User: How can a nanobody grip a site where greasy side chains sit among charges and exposed loop backbone? The protein is a putative pterin-4-alpha-carbinolamine dehydratase from Pseudomonadota.

Target: MPILLDDNALKVLKSEQTSWSFETDGRGMNIELKFDGFPSAIGFIMQVAIIADKMNHHPEWSNVYSTVKIRLTTHDAGGITDLDEALAKKIDKIALQLGAISI

Starting nanobody: EVQLVESGGGLVQPGGSLRLSCAASDYTFSSYSNGWYRQAPGKGREFVAAIFRSGSTYYADSVKGRFTISRDNSKNTVYLQMNSLRAEDTAVYYCAAGPVSSGELGYWGQGTQVTVSS

Predicted structure:
Amino acid sequence: MPILLDDNALKVLKSEQTSWSFETDGRGMNIELKFDGFPSAIGFIMQVAIIADKMNHHPEWSNVYSTVKIRLTTHDAGGITDLDEALAKKIDKIALQLGAISI
Amino acid sequence: EVQLVESGGGLVQPGGSLRLSCAASDYTFSSYSNGWYRQAPGKGREFVAAIFRSGSTYYADSVKGRFTISRDNSKNTVYLQMNSLRAEDTAVYYCAAGPVSSGELGYWGQGTQVTVSS
Repeated sequence: MPILLDDNALKVLKSEQTSWSFETDGRGMNIELKFDGFPSAIGFIMQVAIIADKMNHHPEWSNVYSTVKIRLTTHDAGGITDLDEALAKKIDKIALQLGAISI
Repeated sequence: EVQLVESGGGLVQPGGSLRLSCAASDYTFSSYSNGWYRQAPGKGREFVAAIFRSGSTYYADSVKGRFTISRDNSKNTVYLQMNSLRAEDTAVYYCAAGPVSSGELGYWGQGTQVTVSS
């Protein structure tokens, strides 16, 4: 079962995940990524999709051309859980491998 | 191991110019997208400019037309030419390789201070 992060865990996560922006109500975390082109953006999405499927935990996201916007939250918990934290860390790795920038 | 070292910061008058440099210790520097970020006191880190592996560039709206990022692969160096500087450009500027960073996986410099004041 996903575990809602308490205030201390959120502070740690914020300090480690500086490319992510955290919603003021604590319910979600967001990143906007720019890729060199559309194929790289789609490749990123597909790699994240494989991981999200294995975790049974899926992002809210959109793509326009070379930009991908991502929101992570756990709806059933009403906030950010250990699943969101884990998925965010994997997203960071894939984005780095594909040469993305955070904007 | 890749180390990034920024230089070229300093005190400058409004309307002035500075050129920041970021030198890499390892020859693989061009294998990454490179970027500049900045952080003003008490604020979060802000994206400034990026250059992709292909050489394509991308800029924050606040600096577009005033700042130019470039890369010299023969010197393993990324530059940020900053023109028409304003007080709000005052910040510590960080060079990054792979600008999406969890603090565990990206490479970041220690930063160089830019101060724009009369």

Advisor: It has to cover the nonpolar surface while giving partners to the polar groups it shields from water. Every structure and outcome here is computed, and none comes from a binding measurement. Numbering runs sequentially along each chain, without an antibody scheme.

In the starting model, binder F47, A50, F52, Y58 and P99 gather around target I101. Binder S33, Y37 and R53 hydrogen-bond to the backbone of target G99, S102 and L98, respectively. Each mutant is compared with the parent, meaning the best design so far.

User: What happens with S54R in CDR2 together with V100S in CDR3?

Advisor: Predicted affinity is essentially unchanged. Binder position 54 trades a hydrogen bond to target D36 for a salt bridge. V100 only grazes the target, serine makes no steady contact there, and binder P99 gains contact with target L96. The effects may be small or may cancel, and neither substitution is kept.

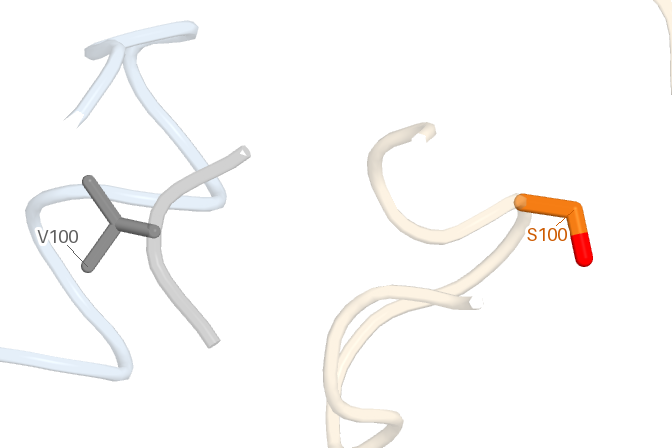
V100S, with the old binder laid onto the new pose and no target residue near enough to draw; close-ups show old side chains in gray, new ones in orange and target residues in blue. The close-ups each come from a single predicted structure, whose polar contacts are dashed; the text counts only contacts that most of the models share.

User: And S54I alone?

Advisor: It is predicted to bind about as well as the parent, which stays. Isoleucine rests against target D36 without hydrogen-bonding, and binder S33 loses its nonpolar contact with target G99. The serine's hydrogen bond appears dispensable in this setting.

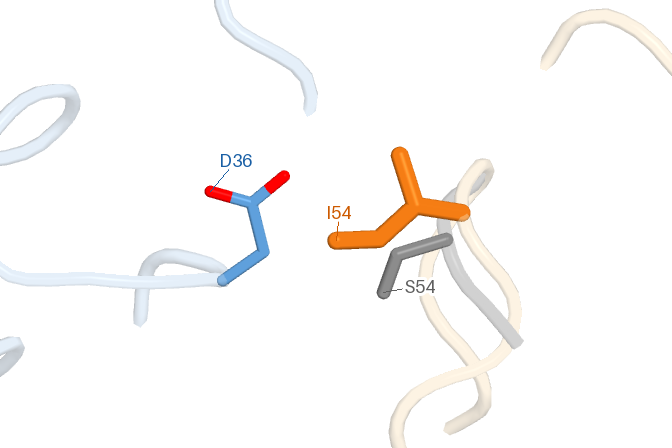
S54I beside target D36.

User: What about G106M in CDR3?

Advisor: Predicted affinity holds steady, so glycine stays. It lies at the fringe of target L96, and methionine merely brushes target I101, although binder P99 gains contact with L96. A larger hydrophobic side chain probably adds little unless it is buried.

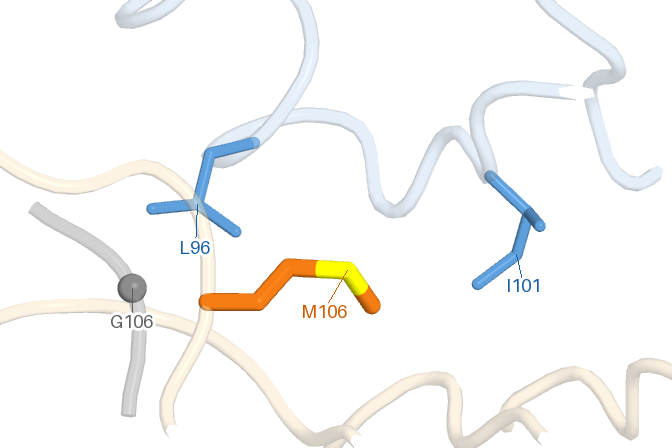
G106M with target L96 and I101.

User: How does F52M in CDR2 fare?

Advisor: This mutant is predicted to bind far worse. The parent's phenylalanine lies against target K34, F35, D36 and I101, whereas with methionine the nanobody has no reliable placement. A flexible chain may be a poor replacement for a broad, rigid ring.

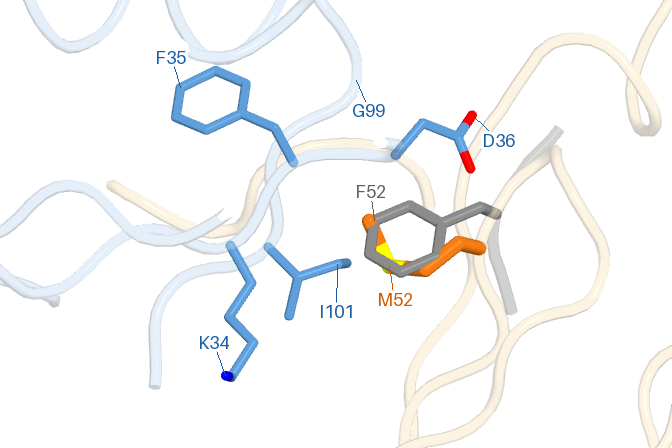
F52M among target K34, F35, D36 and I101.

User: What does S56D do in the same loop?

Advisor: It leaves predicted affinity about level and is not adopted. Serine only skims target D36, while aspartate touches it and brings like charges together. Water may screen the repulsion, or the added contact may offset it.

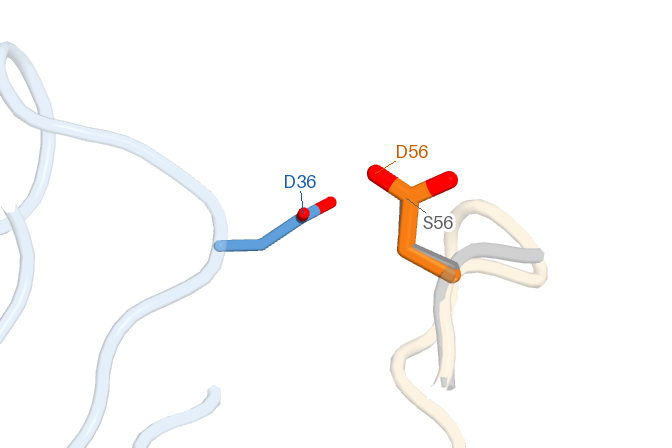
S56D next to target D36.

User: And S33R in CDR1?

Advisor: That is predicted to destabilize the complex severely. Binder S33 sits against target G99 and hydrogen-bonds to its backbone, and the arginine mutant cannot be placed with confidence. Such a close approach to backbone probably leaves no room for a long side chain.

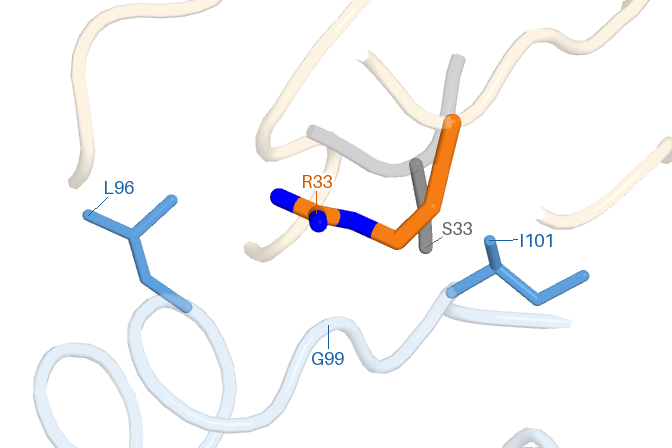
S33R near target L96, G99 and I101.

User: Suppose S33D is paired with Y58R in CDR2?

Advisor: Predicted affinity falls sharply, and the binding arrangement becomes uncertain. The pair removes the serine that bonds to target G99 and the ring that covers target K34, I101 and I103. Either new charge could be unwelcome, but their effects cannot be separated.

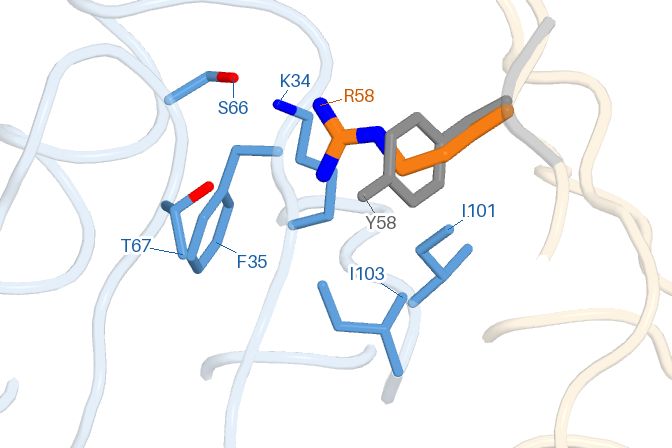
Y58R, with the mutant laid onto the earlier design's pose, near target K34, I101 and I103.

User: What about Y58D by itself?

Advisor: It is predicted to bind worse, again without a trustworthy pose. Aspartate could in principle pair with target K34, but it cannot cover target I101 and I103 as tyrosine does. Losing that nonpolar surface likely outweighs any attraction.

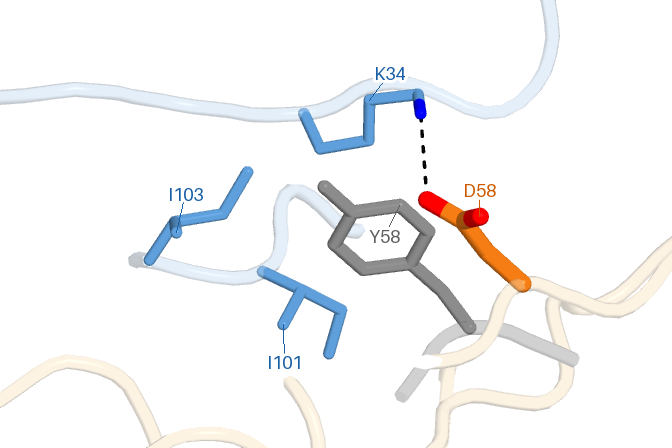
Y58D with target K34, I101 and I103.

User: How about S102G in the binder's CDR3?

Advisor: Predicted affinity increases, and this mutant becomes the parent. Serine is only marginally in touch with target E16, and glycine with target T18, so direct contacts do not explain the gain. Glycine may let this version of the loop settle more easily.

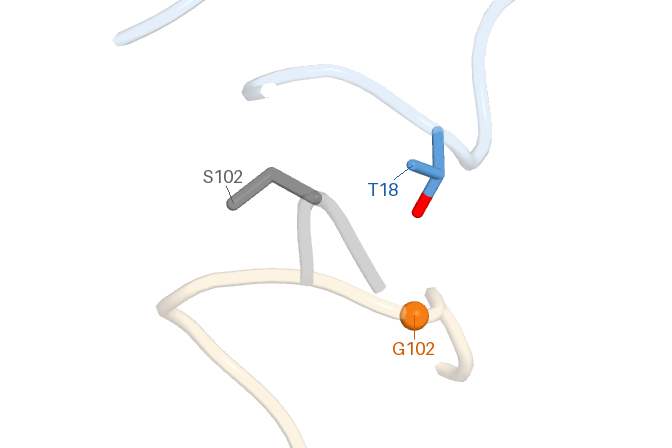
Binder S102G near target T18, with the old binder laid onto the new pose.

User: And S101G next door?

Advisor: It is predicted to stabilize the complex and is carried forward with S102G. Binder S101 touches target S19 and hydrogen-bonds to it through its own backbone. Glycine keeps such a bond and adds one between the two backbones, perhaps because it can approach more closely. Binder R53 also gains a bond to the backbone of target Q97.

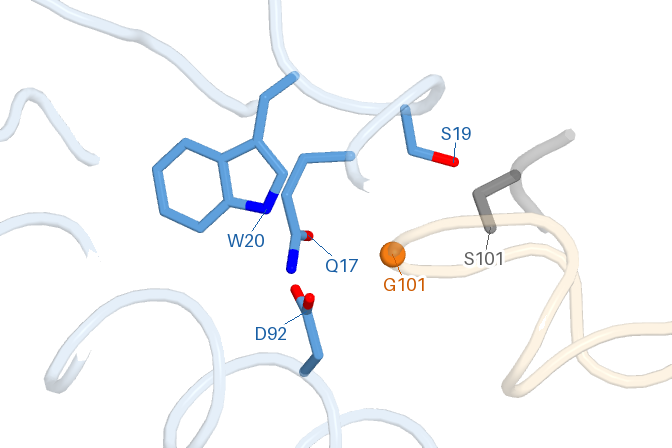
S101G with target Q17, S19, W20 and D92.

User: What if the binder now takes G102H?

Advisor: The mutant is predicted to bind worse. Histidine reaches target E16, which glycine hardly contacts, but two backbone pairings disappear: binder P99 with target S102, and binder G101 with target S19. The bulky ring plausibly pulls the loop out of alignment.

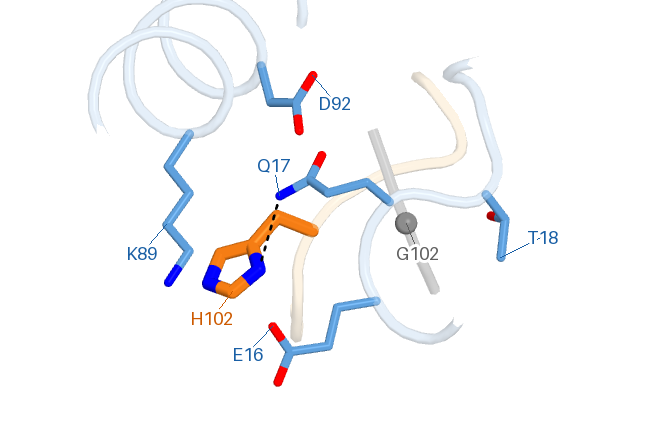
G102H near target E16, Q17, T18 and D92.

User: Back in CDR2, what does S54H do?

Advisor: Predicted affinity decreases. The hydrogen bond to target D36 gives way to a glancing contact. Since isoleucine loses that bond harmlessly in the earlier parent, the loss alone is an incomplete explanation. Histidine's shape, or the changed parent, may matter.

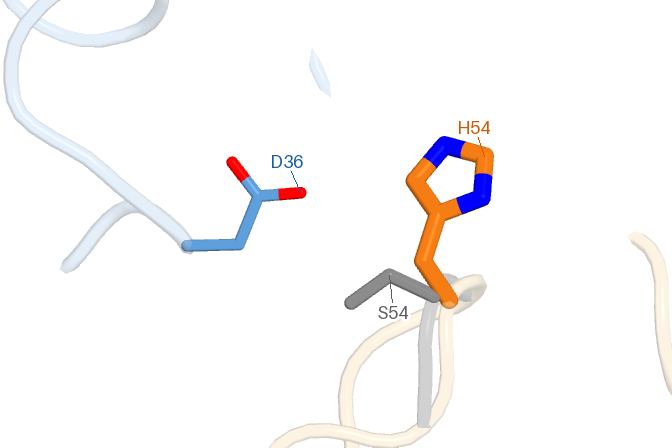
S54H beside target D36.

User: And Y58H combined with V100I?

Advisor: Together they are predicted to destabilize the complex. Histidine keeps tyrosine's contact with target K34 but loses target I103. Binder V100 now nestles against target A95, L96, A100 and I101, and isoleucine gives up L96 while adding target D92 and S102. The backbone pairings of binder P99 and G101 vanish too. Either substitution could be responsible.

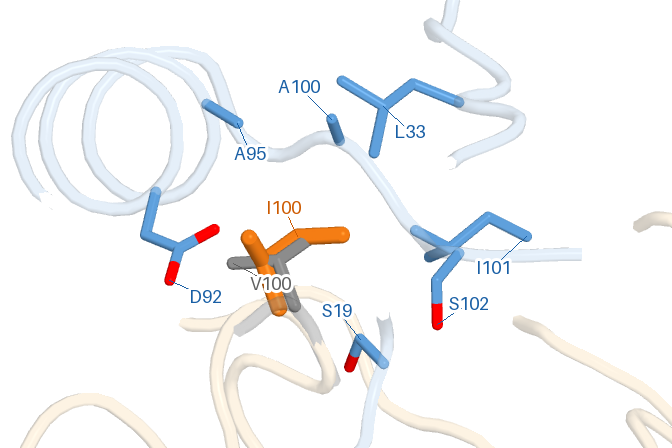
V100I among target D92, A95, A100, I101 and S102.

User: What comes of F52L?

Advisor: Predicted affinity drops steeply. Leucine still meets target F35, D36 and I101 but misses K34. Binder Y58 loses target I103, and binder S56 loses a hydrogen bond it makes to D36 in this parent. New bonds from binder R53 and S54 do not compensate. Taken with methionine, this suggests that the ring's shape matters beyond its hydrophobicity.

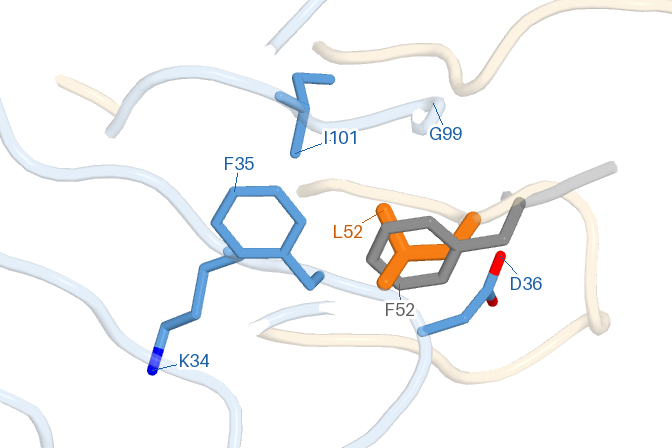
F52L with target K34, F35, D36 and I101.

User: And F52L with V100F?

Advisor: The pair is predicted to bind much worse than the parent, with no dependable pose. Phenylalanine might crowd valine's place by target A95 and L96, but F52L is already very costly alone. All that follows is that V100F does not rescue it.

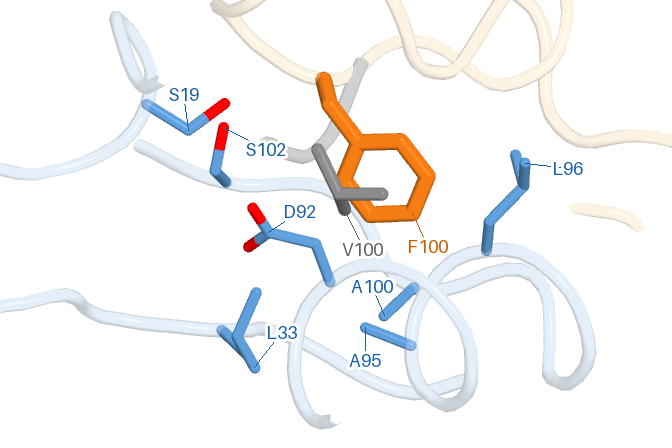
V100F near target D92, A95, L96 and A100.

User: How does G98R in CDR3 turn out?

Advisor: It is predicted to destabilize the complex greatly. Glycine scarcely meets target L96, whereas arginine leans on it and hydrogen-bonds to the backbone of target A100. However, the nanobody shifts: binder P99 loses both target I101 and its backbone pairing with target S102, and binder R53 loses target Q97. Making room for arginine seems to cost more than the new contacts return.

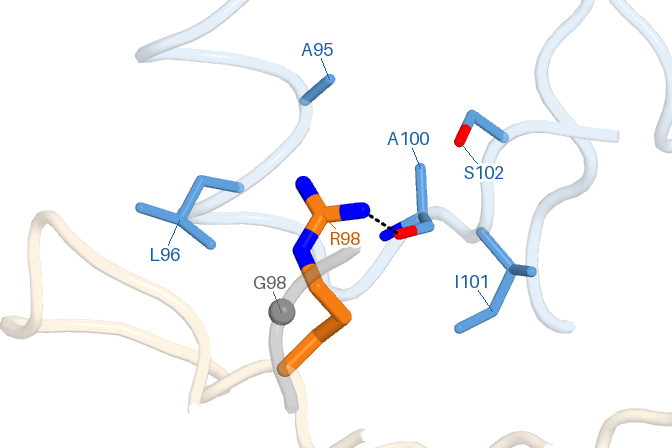
G98R among target L96, A100, I101 and S102.

User: What about Y58K?

Advisor: A large decrease in affinity is predicted, and no convincing pose emerges. Lysine replaces the ring spanning target K34 and I103 with a flexible chain that could repel K34. Aspartate also fares poorly here, so the missing ring is the likelier common cause.

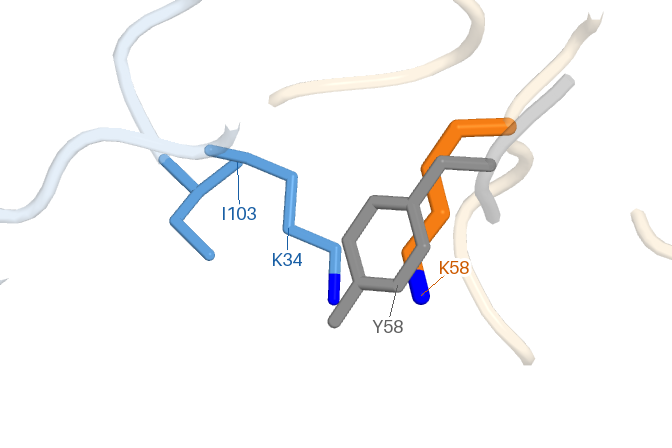
Y58K with target K34 and I103.

User: And G102S together with G103N in CDR3?

Advisor: This mutant is predicted to bind better and becomes the parent. Both glycines have only faint contacts. The restored binder S102 touches target D92 and bonds to it through its own backbone. Binder N103 hydrogen-bonds to the backbone of target S15, pairs backbones with target E16, and lies against E16 and T18.

Binder R45 and V100 gain bonds to target S19, and binder G101 pairs backbones with target T18. In exchange, V100 leaves target A100 and I101, and G101 gives up one bond to S19. Neither substitution can take sole credit, but serine's earlier disadvantage apparently depends on its neighbors.

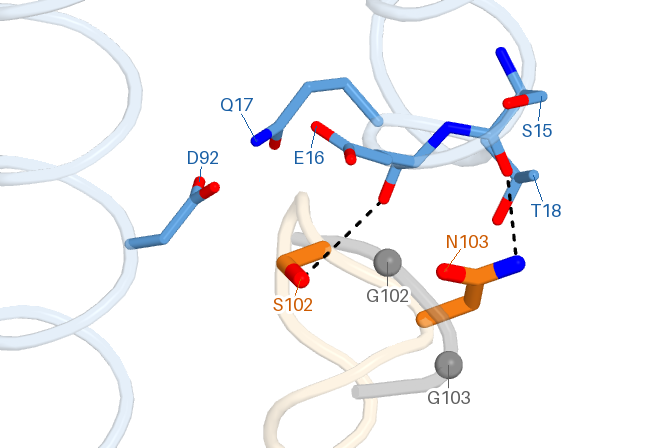
G102S and G103N with target S15, E16, Q17, T18 and D92.

User: Which design is best overall?

Advisor: That one. It differs from the start only by S101G and G103N, has a confidently modelled interface, and is predicted to bind far better.

Final nanobody: EVQLVESGGGLVQPGGSLRLSCAASDYTFSSYSNGWYRQAPGKGREFVAAIFRSGSTYYADSVKGRFTISRDNSKNTVYLQMNSLRAEDTAVYYCAAGPVGSNELGYWGQGTQVTVSS

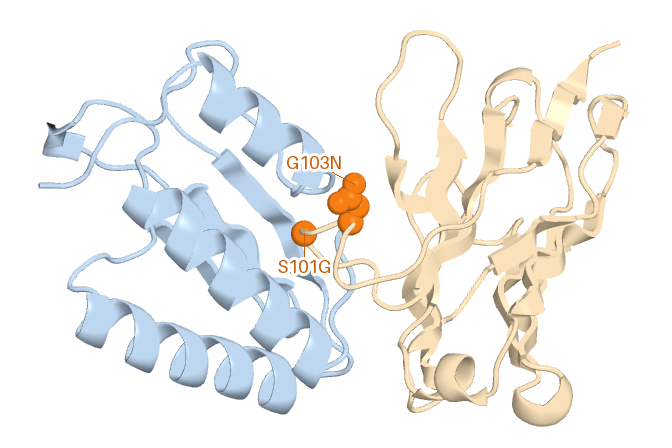
The whole final complex, with the target pale blue, the binder pale orange and side chains that differ from the start as orange spheres.

User: So what does this target want from a binder?

Advisor: The predictions favor aromatic cover over target K34 to D36, I101 and I103, supplied by binder F52 and Y58. Binder F47, A50 and P99 complete that patch, and Y37 bonds to target S102, though these go unvaried. Small residues appear to suit close approaches to the target: serine at binder 33 and glycine at binder 98.

They also favor a CDR3 that hydrogen-bonds along the backbone of target S15 to S19, with glycine at binder 101 and the serine and asparagine pair at 102 and 103. Binder V100 stays against target D92, A95 and L96. Binder positions 54, 56 and 106 tolerate some changes without predicted gain.

What they disfavor is losing either aromatic ring, arginine at binder 33 or 98, and histidine at binder 54 or 102. In these models, a new side-chain contact is a poor trade when it disrupts the backbone pairing around it.